# Side-chain replacements in a minibinder against a cofactor biosynthesis protein

The starting design was a helical minibinder of 66 residues, directed at a dinitrogenase iron-molybdenum cofactor biosynthesis protein from Methanobacterium.

Target sequence: MTLRVAVASSDGKFVNQHFGKATKFLIFDIEAEGKFEFVEVRNTAPSCVSYQQHDEEELIDTVDLLKDSRVVVVSQIGPGASQRVIDANMIPLMYPGFIEEALNEISLNLDKFE

Starting binder: QDKRKKYLKAYLFFFYIYLKRKGTPEQVEKYEKFMEKMLERLENEEGDEEDFEEAFEEMQAFAEQL

A model of the two together, with the target as the first chain:
Amino acid sequence: MTLRVAVASSDGKFVNQHFGKATKFLIFDIEAEGKFEFVEVRNTAPSCVSYQQHDEEELIDTVDLLKDSRVVVVSQIGPGASQRVIDANMIPLMYPGFIEEALNEISLNLDKFE
Amino acid sequence: QDKRKKYLKAYLFFFYIYLKRKGTPEQVEKYEKFMEKMLERLENEEGDEEDFEEAFEEMQAFAEQL
Repeated sequence: MTLRVAVASSDGKFVNQHFGKATKFLIFDIEAEGKFEFVEVRNTAPSCVSYQQHDEEELIDTVDLLKDSRVVVVSQIGPGASQRVIDANMIPLMYPGFIEEALNEISLNLDKFE
Repeated sequence: QDKRKKYLKAYLFFFYIYLKRKGTPEQVEKYEKFMEKMLERLENEEGDEEDFEEAFEEMQAFAEQL
């Protein structure tokens, strides 16, 4: 079974962004026993170029951006944001370390995230 | 709900994995005691919305001390 995981990272190596301050989420599909595959990058902040035209532009809700993921891995997440993530059927996990370590540990414990 | 309890357990467990790799023995022992207490609260049928919010707040505060 494949588990989709979003990781808050600015550098592609560390889980180094707080959920509420994240500018970039890396999407992975994880299978058991250390098998995972990078899918894409999703950006959460409005582009300065795109934003300058309109002050009433609908802002992208980070939770809505990530709703196809089952798990969100971050360096920190506050209680309000955690509540929103859980209400959207996503599991927040805190792991402020190497992305590959976090993904490997998820792959070894898939039954806990289903 | 059962969903929130399950998700909080996963949250607690995953940070424990991180802490065992990166924390000092004192930090790990302190977290183990915190985690044990939180798991007991969840198993004693007293999990309401406010308890979940407190748990996430305590986890956040604990992590910031590291």

Binder helix 1 lay across the target's I91–M94 strand and reached the helix bearing E101 and E105. Binder helix 3 sat against target Q76–I86 and M94. All structures and outcomes here were computed, with no experiment behind them.

Each design was compared with the best so far, called the reference, and its replacements were carried forward only if it did better.

## 1. E57P

Against the reference, the E57P variant lost on predicted affinity. Binder E57, in helix 3, had rested on target P79, whereas proline made no steady contact. Proline also lacks the backbone NH that a helix needs, so it may have distorted this segment.

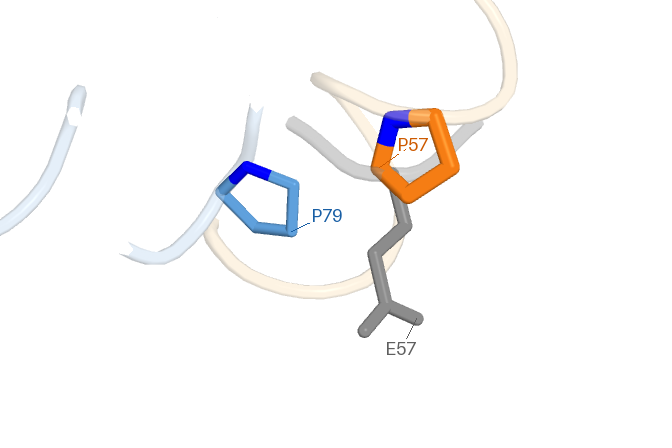
E57P near target P79, with the old side chain gray, the new one orange and target residues blue. The close-ups each come from a single predicted structure, whose polar contacts are dashed; some don't hold up in repeat predictions, and the text doesn't count them.

## 2. K22Y/Q60E

K22Y/Q60E boosted predicted affinity and became the reference. In helix 1, lysine had only grazed target F98 and E101, while tyrosine lay against E101 and hydrogen-bonded to it. Binder R21 also gained a hydrogen bond to target Y95. In helix 3, Q60E gave up hydrogen bonds to target Q76 and the I77 backbone. The new contacts suggested tyrosine as the source of the gain, but neither replacement was tested alone.

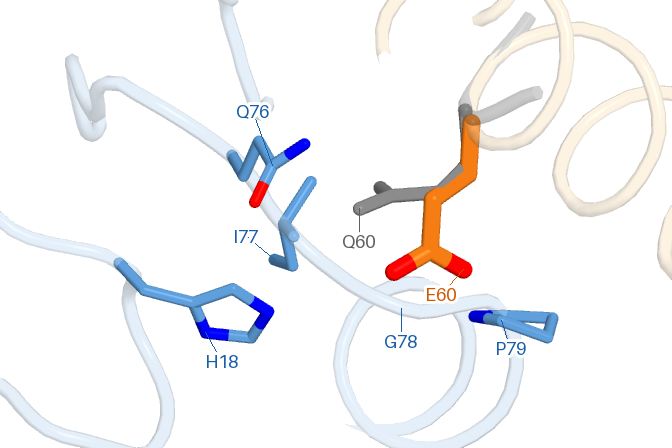
Q60E beside target H18 and Q76–P79.

## 3. Y11E

When Y11E was modeled, the complex was destabilized. The helix 1 tyrosine had covered target I77, P92, L93 and M94, and glutamate kept only P92. A short, charged side chain was probably a poor match for this hydrophobic patch.

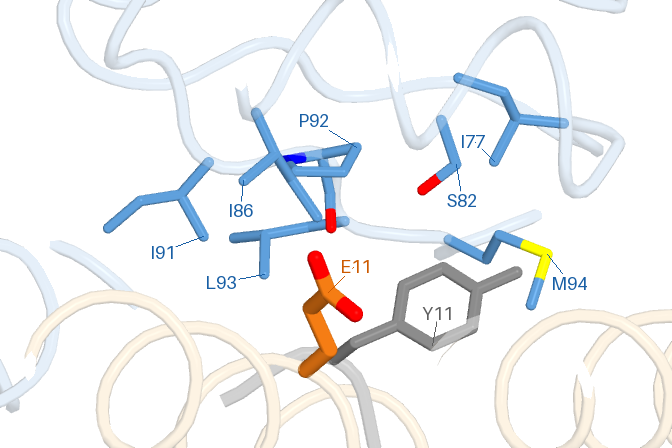
Y11E with target I77, P92, L93 and M94.

## 4. Y11L/I17H

With Y11L/I17H, the predicted interaction was undermined. Leucine reached target L93 and M94 but lost I77 and P92, hinting that hydrophobicity could not substitute for the ring's reach. Further along helix 1, histidine only brushed target E105, where isoleucine had packed. Either replacement could have contributed.

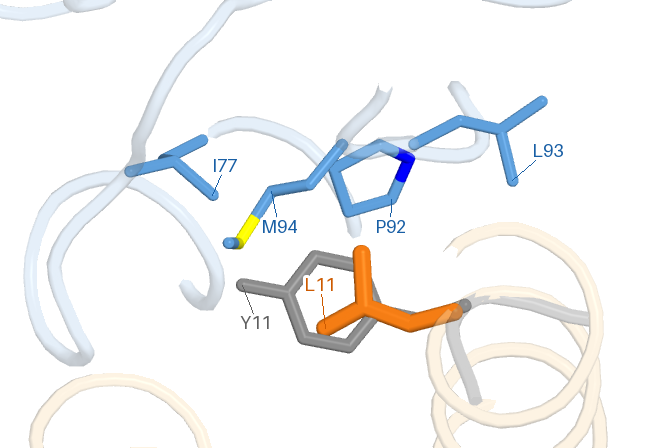
Y11L with target I77, P92, L93 and M94.

## 5. K6W

For K6W, the prediction was a loss of affinity. Tryptophan removed a positive charge near target R70 and leaned on target K112, but sacrificed lysine's hydrogen bond to the target E114 backbone. Binder F13 and F14 also lost contact with target K112 and F113, respectively, so the bulky ring may have shifted helix 1.

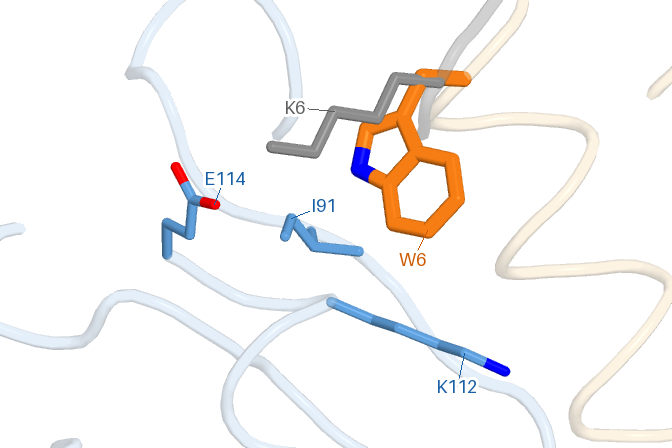
K6W among target I91, K112 and E114.

## 6. F15H/R21L

The F15H/R21L variant's predicted engagement faded sharply, and no reliable pose emerged. In helix 1, F15 had packed against target M94 and P96, while R21 had formed salt bridges with target E101 and E105 and a hydrogen bond to Y95. Histidine is more polar than phenylalanine and leucine cannot pair with acids, so both were plausible causes.

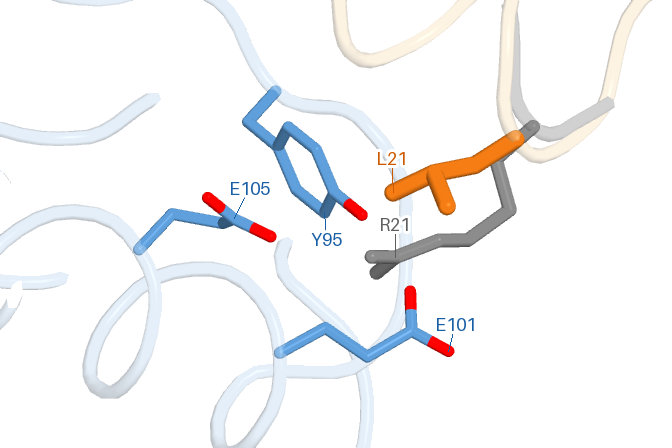
R21L laid onto the earlier design's pose, with target Y95, E101 and E105.

## 7. E53A

E53A tied with the reference on predicted affinity and was not kept. The helix 3 glutamate had lain against target Q83, while alanine scarcely reached P79 or Q83. The original contact apparently contributed little.

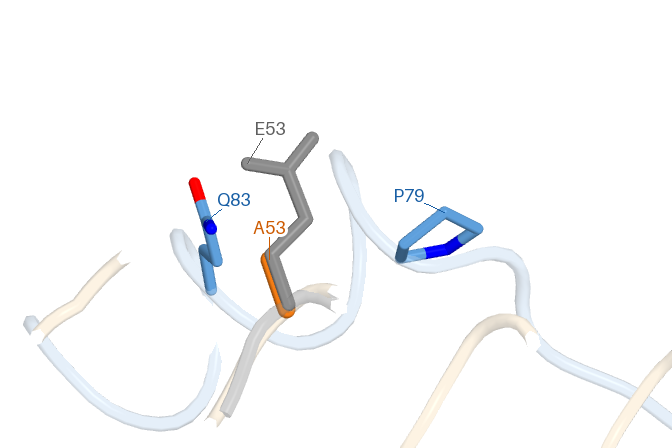
E53A near target P79 and Q83.

## 8. F13W/F14Y

F13W/F14Y severely compromised predicted affinity, leaving the binder's placement uncertain. On helix 1, F13 had rested on target K112, and F14 had nestled among target L93, E105, I106 and F113. An added hydroxyl might have been hard to bury there, or tryptophan too large next door; the pair could not distinguish these explanations.

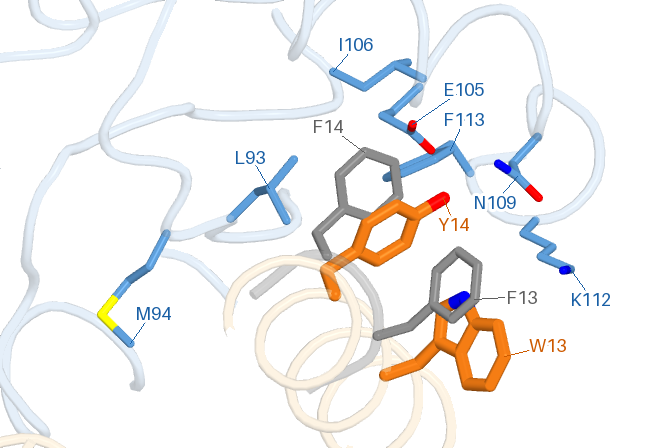
F13W/F14Y with target L93, E105, I106, K112 and F113.

## 9. Y18L

When Y18L was modeled, the complex was greatly destabilized and had no dependable pose. The helix 1 tyrosine had lain along the target's Y95–P96–G97 loop. Flat rings pack well against proline and backbone, and a shorter, branched side chain probably could not supply that surface.

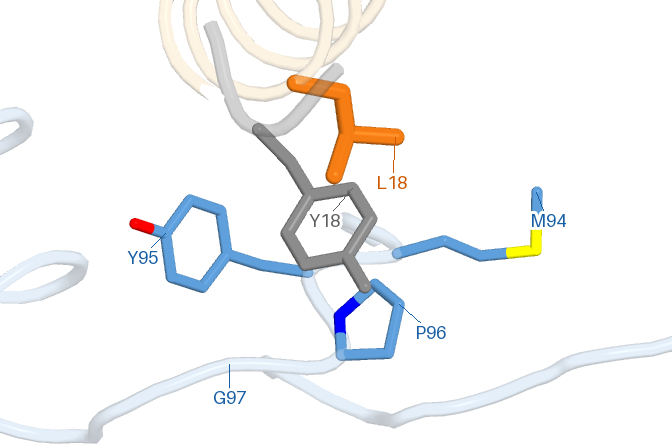
Y18L beside target M94–G97.

## 10. F15M/Y22L

Once F15M/Y22L was made, the predicted interaction was badly undermined, with no trustworthy pose. Flexible methionine replaced the ring against target M94 and P96, and leucine removed the hydroxyl available to target E101. Since the starting design had docked without tyrosine at 22, suspicion fell on position 15, though it was not isolated.

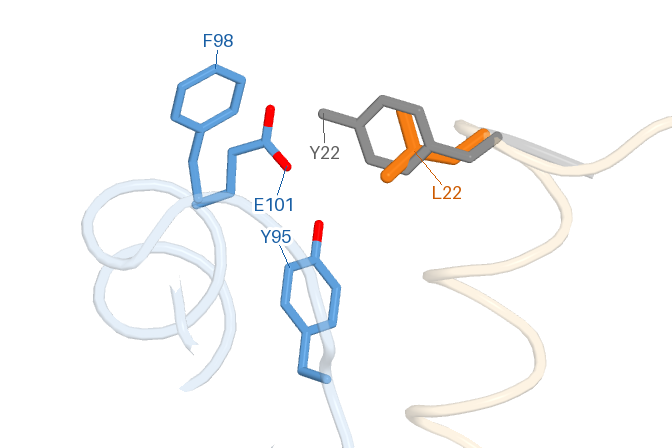
Y22L laid onto the earlier design's pose, with target Y95, F98 and E101.

## 11. A10I

For A10I, the prediction was a gain of affinity, and it became the reference. The helix 1 alanine had hardly reached target I91 and L93, whereas isoleucine packed against I91, K112 and F113. The larger hydrophobic side chain appeared to fill space left empty between the target's strand and C-terminal helix.

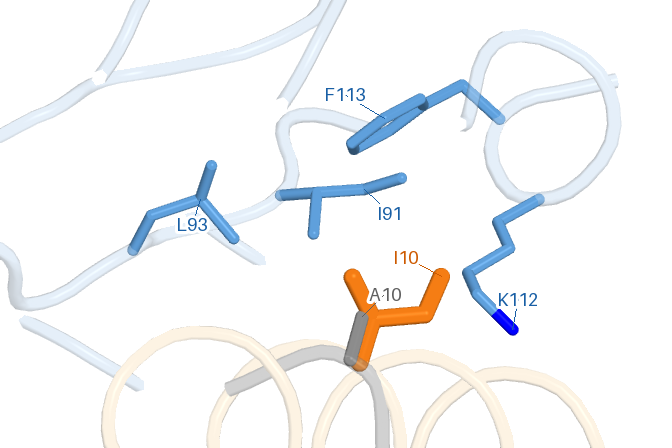
A10I among target I91, L93, K112 and F113.

## 12. E53Y

The E53Y variant's predicted engagement intensified, making it the new reference. Glutamate had touched target P79 in the preceding model, while tyrosine spread over P79, G80 and Q83. Glycine leaves room for a ring to approach a helix closely. Since alanine here had changed little, added packing was a likelier explanation than removal of charge.

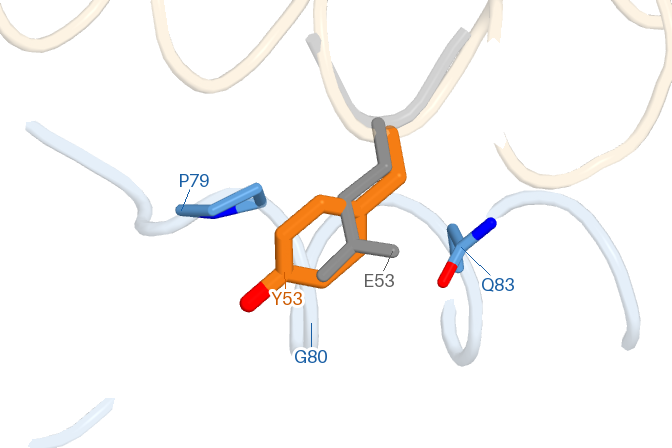
E53Y with target P79, G80 and Q83.

## 13. E60D

Against the reference, E60D tied on predicted affinity and was set aside. The helix 3 glutamate had skimmed target H18 and Q76–P79, while the shorter aspartate hydrogen-bonded to Q76. Such bonds may earn little when water can satisfy the same groups.

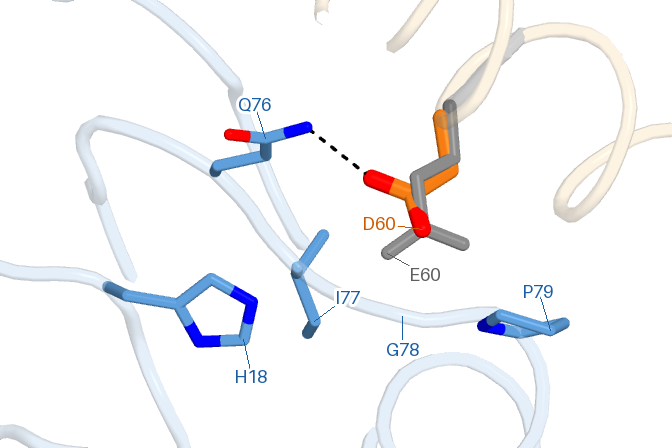
E60D near target H18 and Q76–P79.

## 14. R4K/E57A

R4K/E57A spared predicted affinity and was not adopted. Early in helix 1, lysine preserved arginine's salt bridge with target D87. In helix 3, alanine still met target P79. This suggested that the earlier E57P setback owed more to proline than to the missing glutamate.

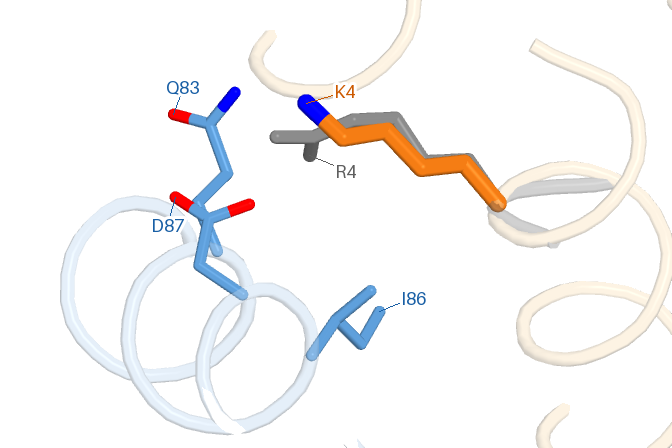
R4K with target Q83, I86 and D87.

## 15. I17L

When I17L was modeled, the complex was about as stable as before, so the reference stood. Both isomers packed against target E105 from helix 1. Binder Y22 traded its packing on target E101 for contacts with Y95, G97 and the F98 backbone, without evident net benefit.

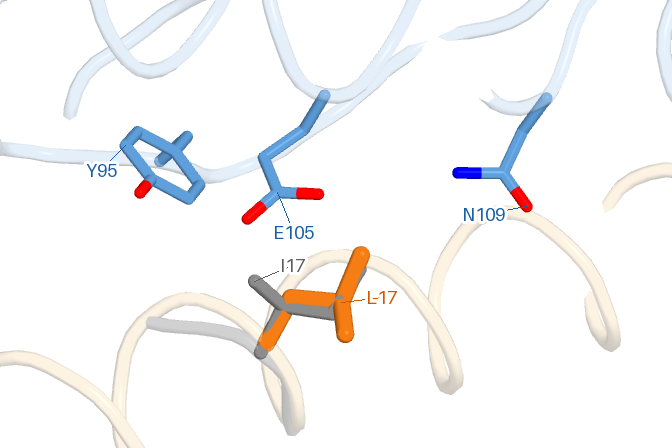
I17L near target Y95, E105 and N109.

## 16. F13L/Y18V

With F13L/Y18V, the predicted interaction was greatly weakened. Leucine lost phenylalanine's steady contact with target K112, and valine kept target Y95 but lost P96. The result echoed Y18L and fitted a need for a ring at 18, although F13L could have shared the cost.

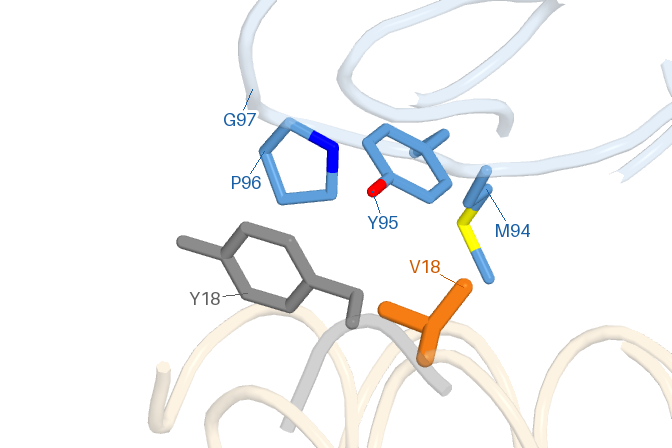
Y18V beside target M94–G97.

## 17. M59N

For M59N, the prediction was a loss of affinity. The helix 3 methionine had packed against target M94, which the shorter, polar asparagine scarcely reached. Binder Y11 also lost target I77 and L93, suggesting that M59 helped support the neighboring hydrophobic cluster.

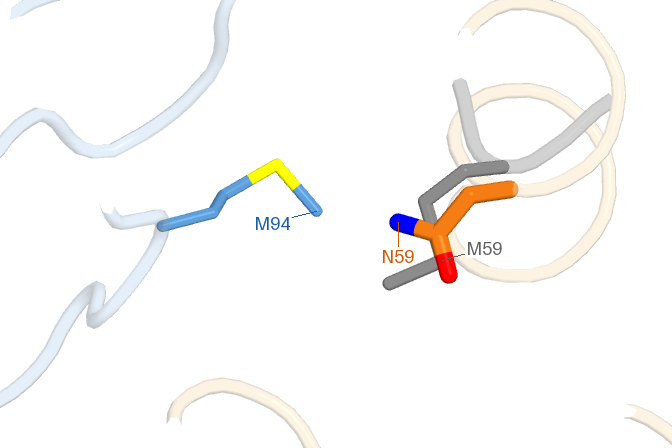
M59N with target M94.

## 18. E64Q

The E64Q variant's predicted engagement remained steady, and the reference was retained. Near the end of helix 3, both side chains only grazed target Q76, so the charge probably mattered little.

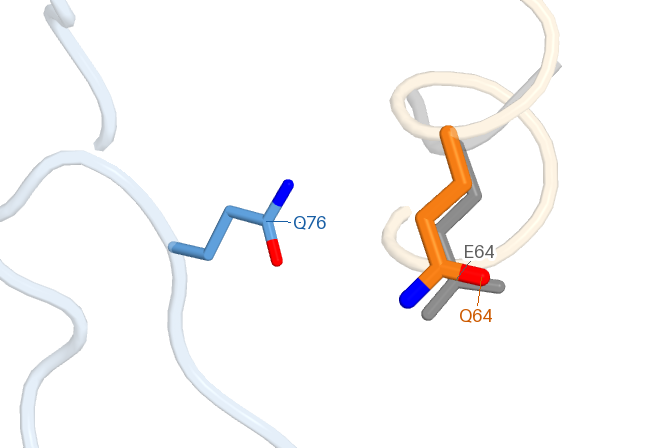
E64Q near target Q76.

## What this target wants from a binder

The best design combined A10I, K22Y, E53Y and Q60E. It had a confidently modeled interface and was predicted to bind far better than the start.

Final binder: QDKRKKYLKIYLFFFYIYLKRYGTPEQVEKYEKFMEKMLERLENEEGDEEDFYEAFEEMEAFAEQL

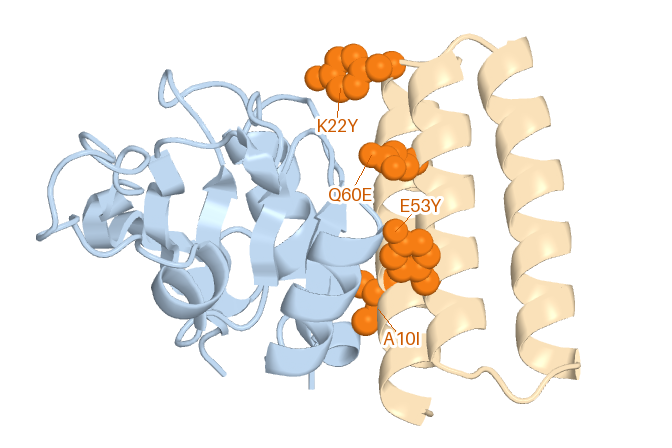
The whole final complex, with the target pale blue, the binder pale orange and side chains that differ from the start as orange spheres.

The predictions favored a broad hydrophobic and aromatic face on binder helix 1: I10 against target I91 and F113, Y11 across I77 and P92–M94, and Y18 on Y95 and P96. They also supported keeping binder F13, F14 and F15, though these were changed only in pairs. On helix 3, they favored tyrosine at 53 over target P79–Q83 and methionine at 59 against target M94.

Around this core, the favored design placed binder R21 and Y22 by target E101, with R21 also reaching E105. A basic residue at binder position 4 paired with target D87, and binder K6 bonded to the target E114 backbone. Conservative replacements at binder positions 4, 17, 60 and 64 were tolerated.

The predictions argued against smaller side chains at binder positions 11 and 18, charged or polar ones in the hydrophobic cluster at 11 and 59, tryptophan at 6, and proline at 57 within helix 3.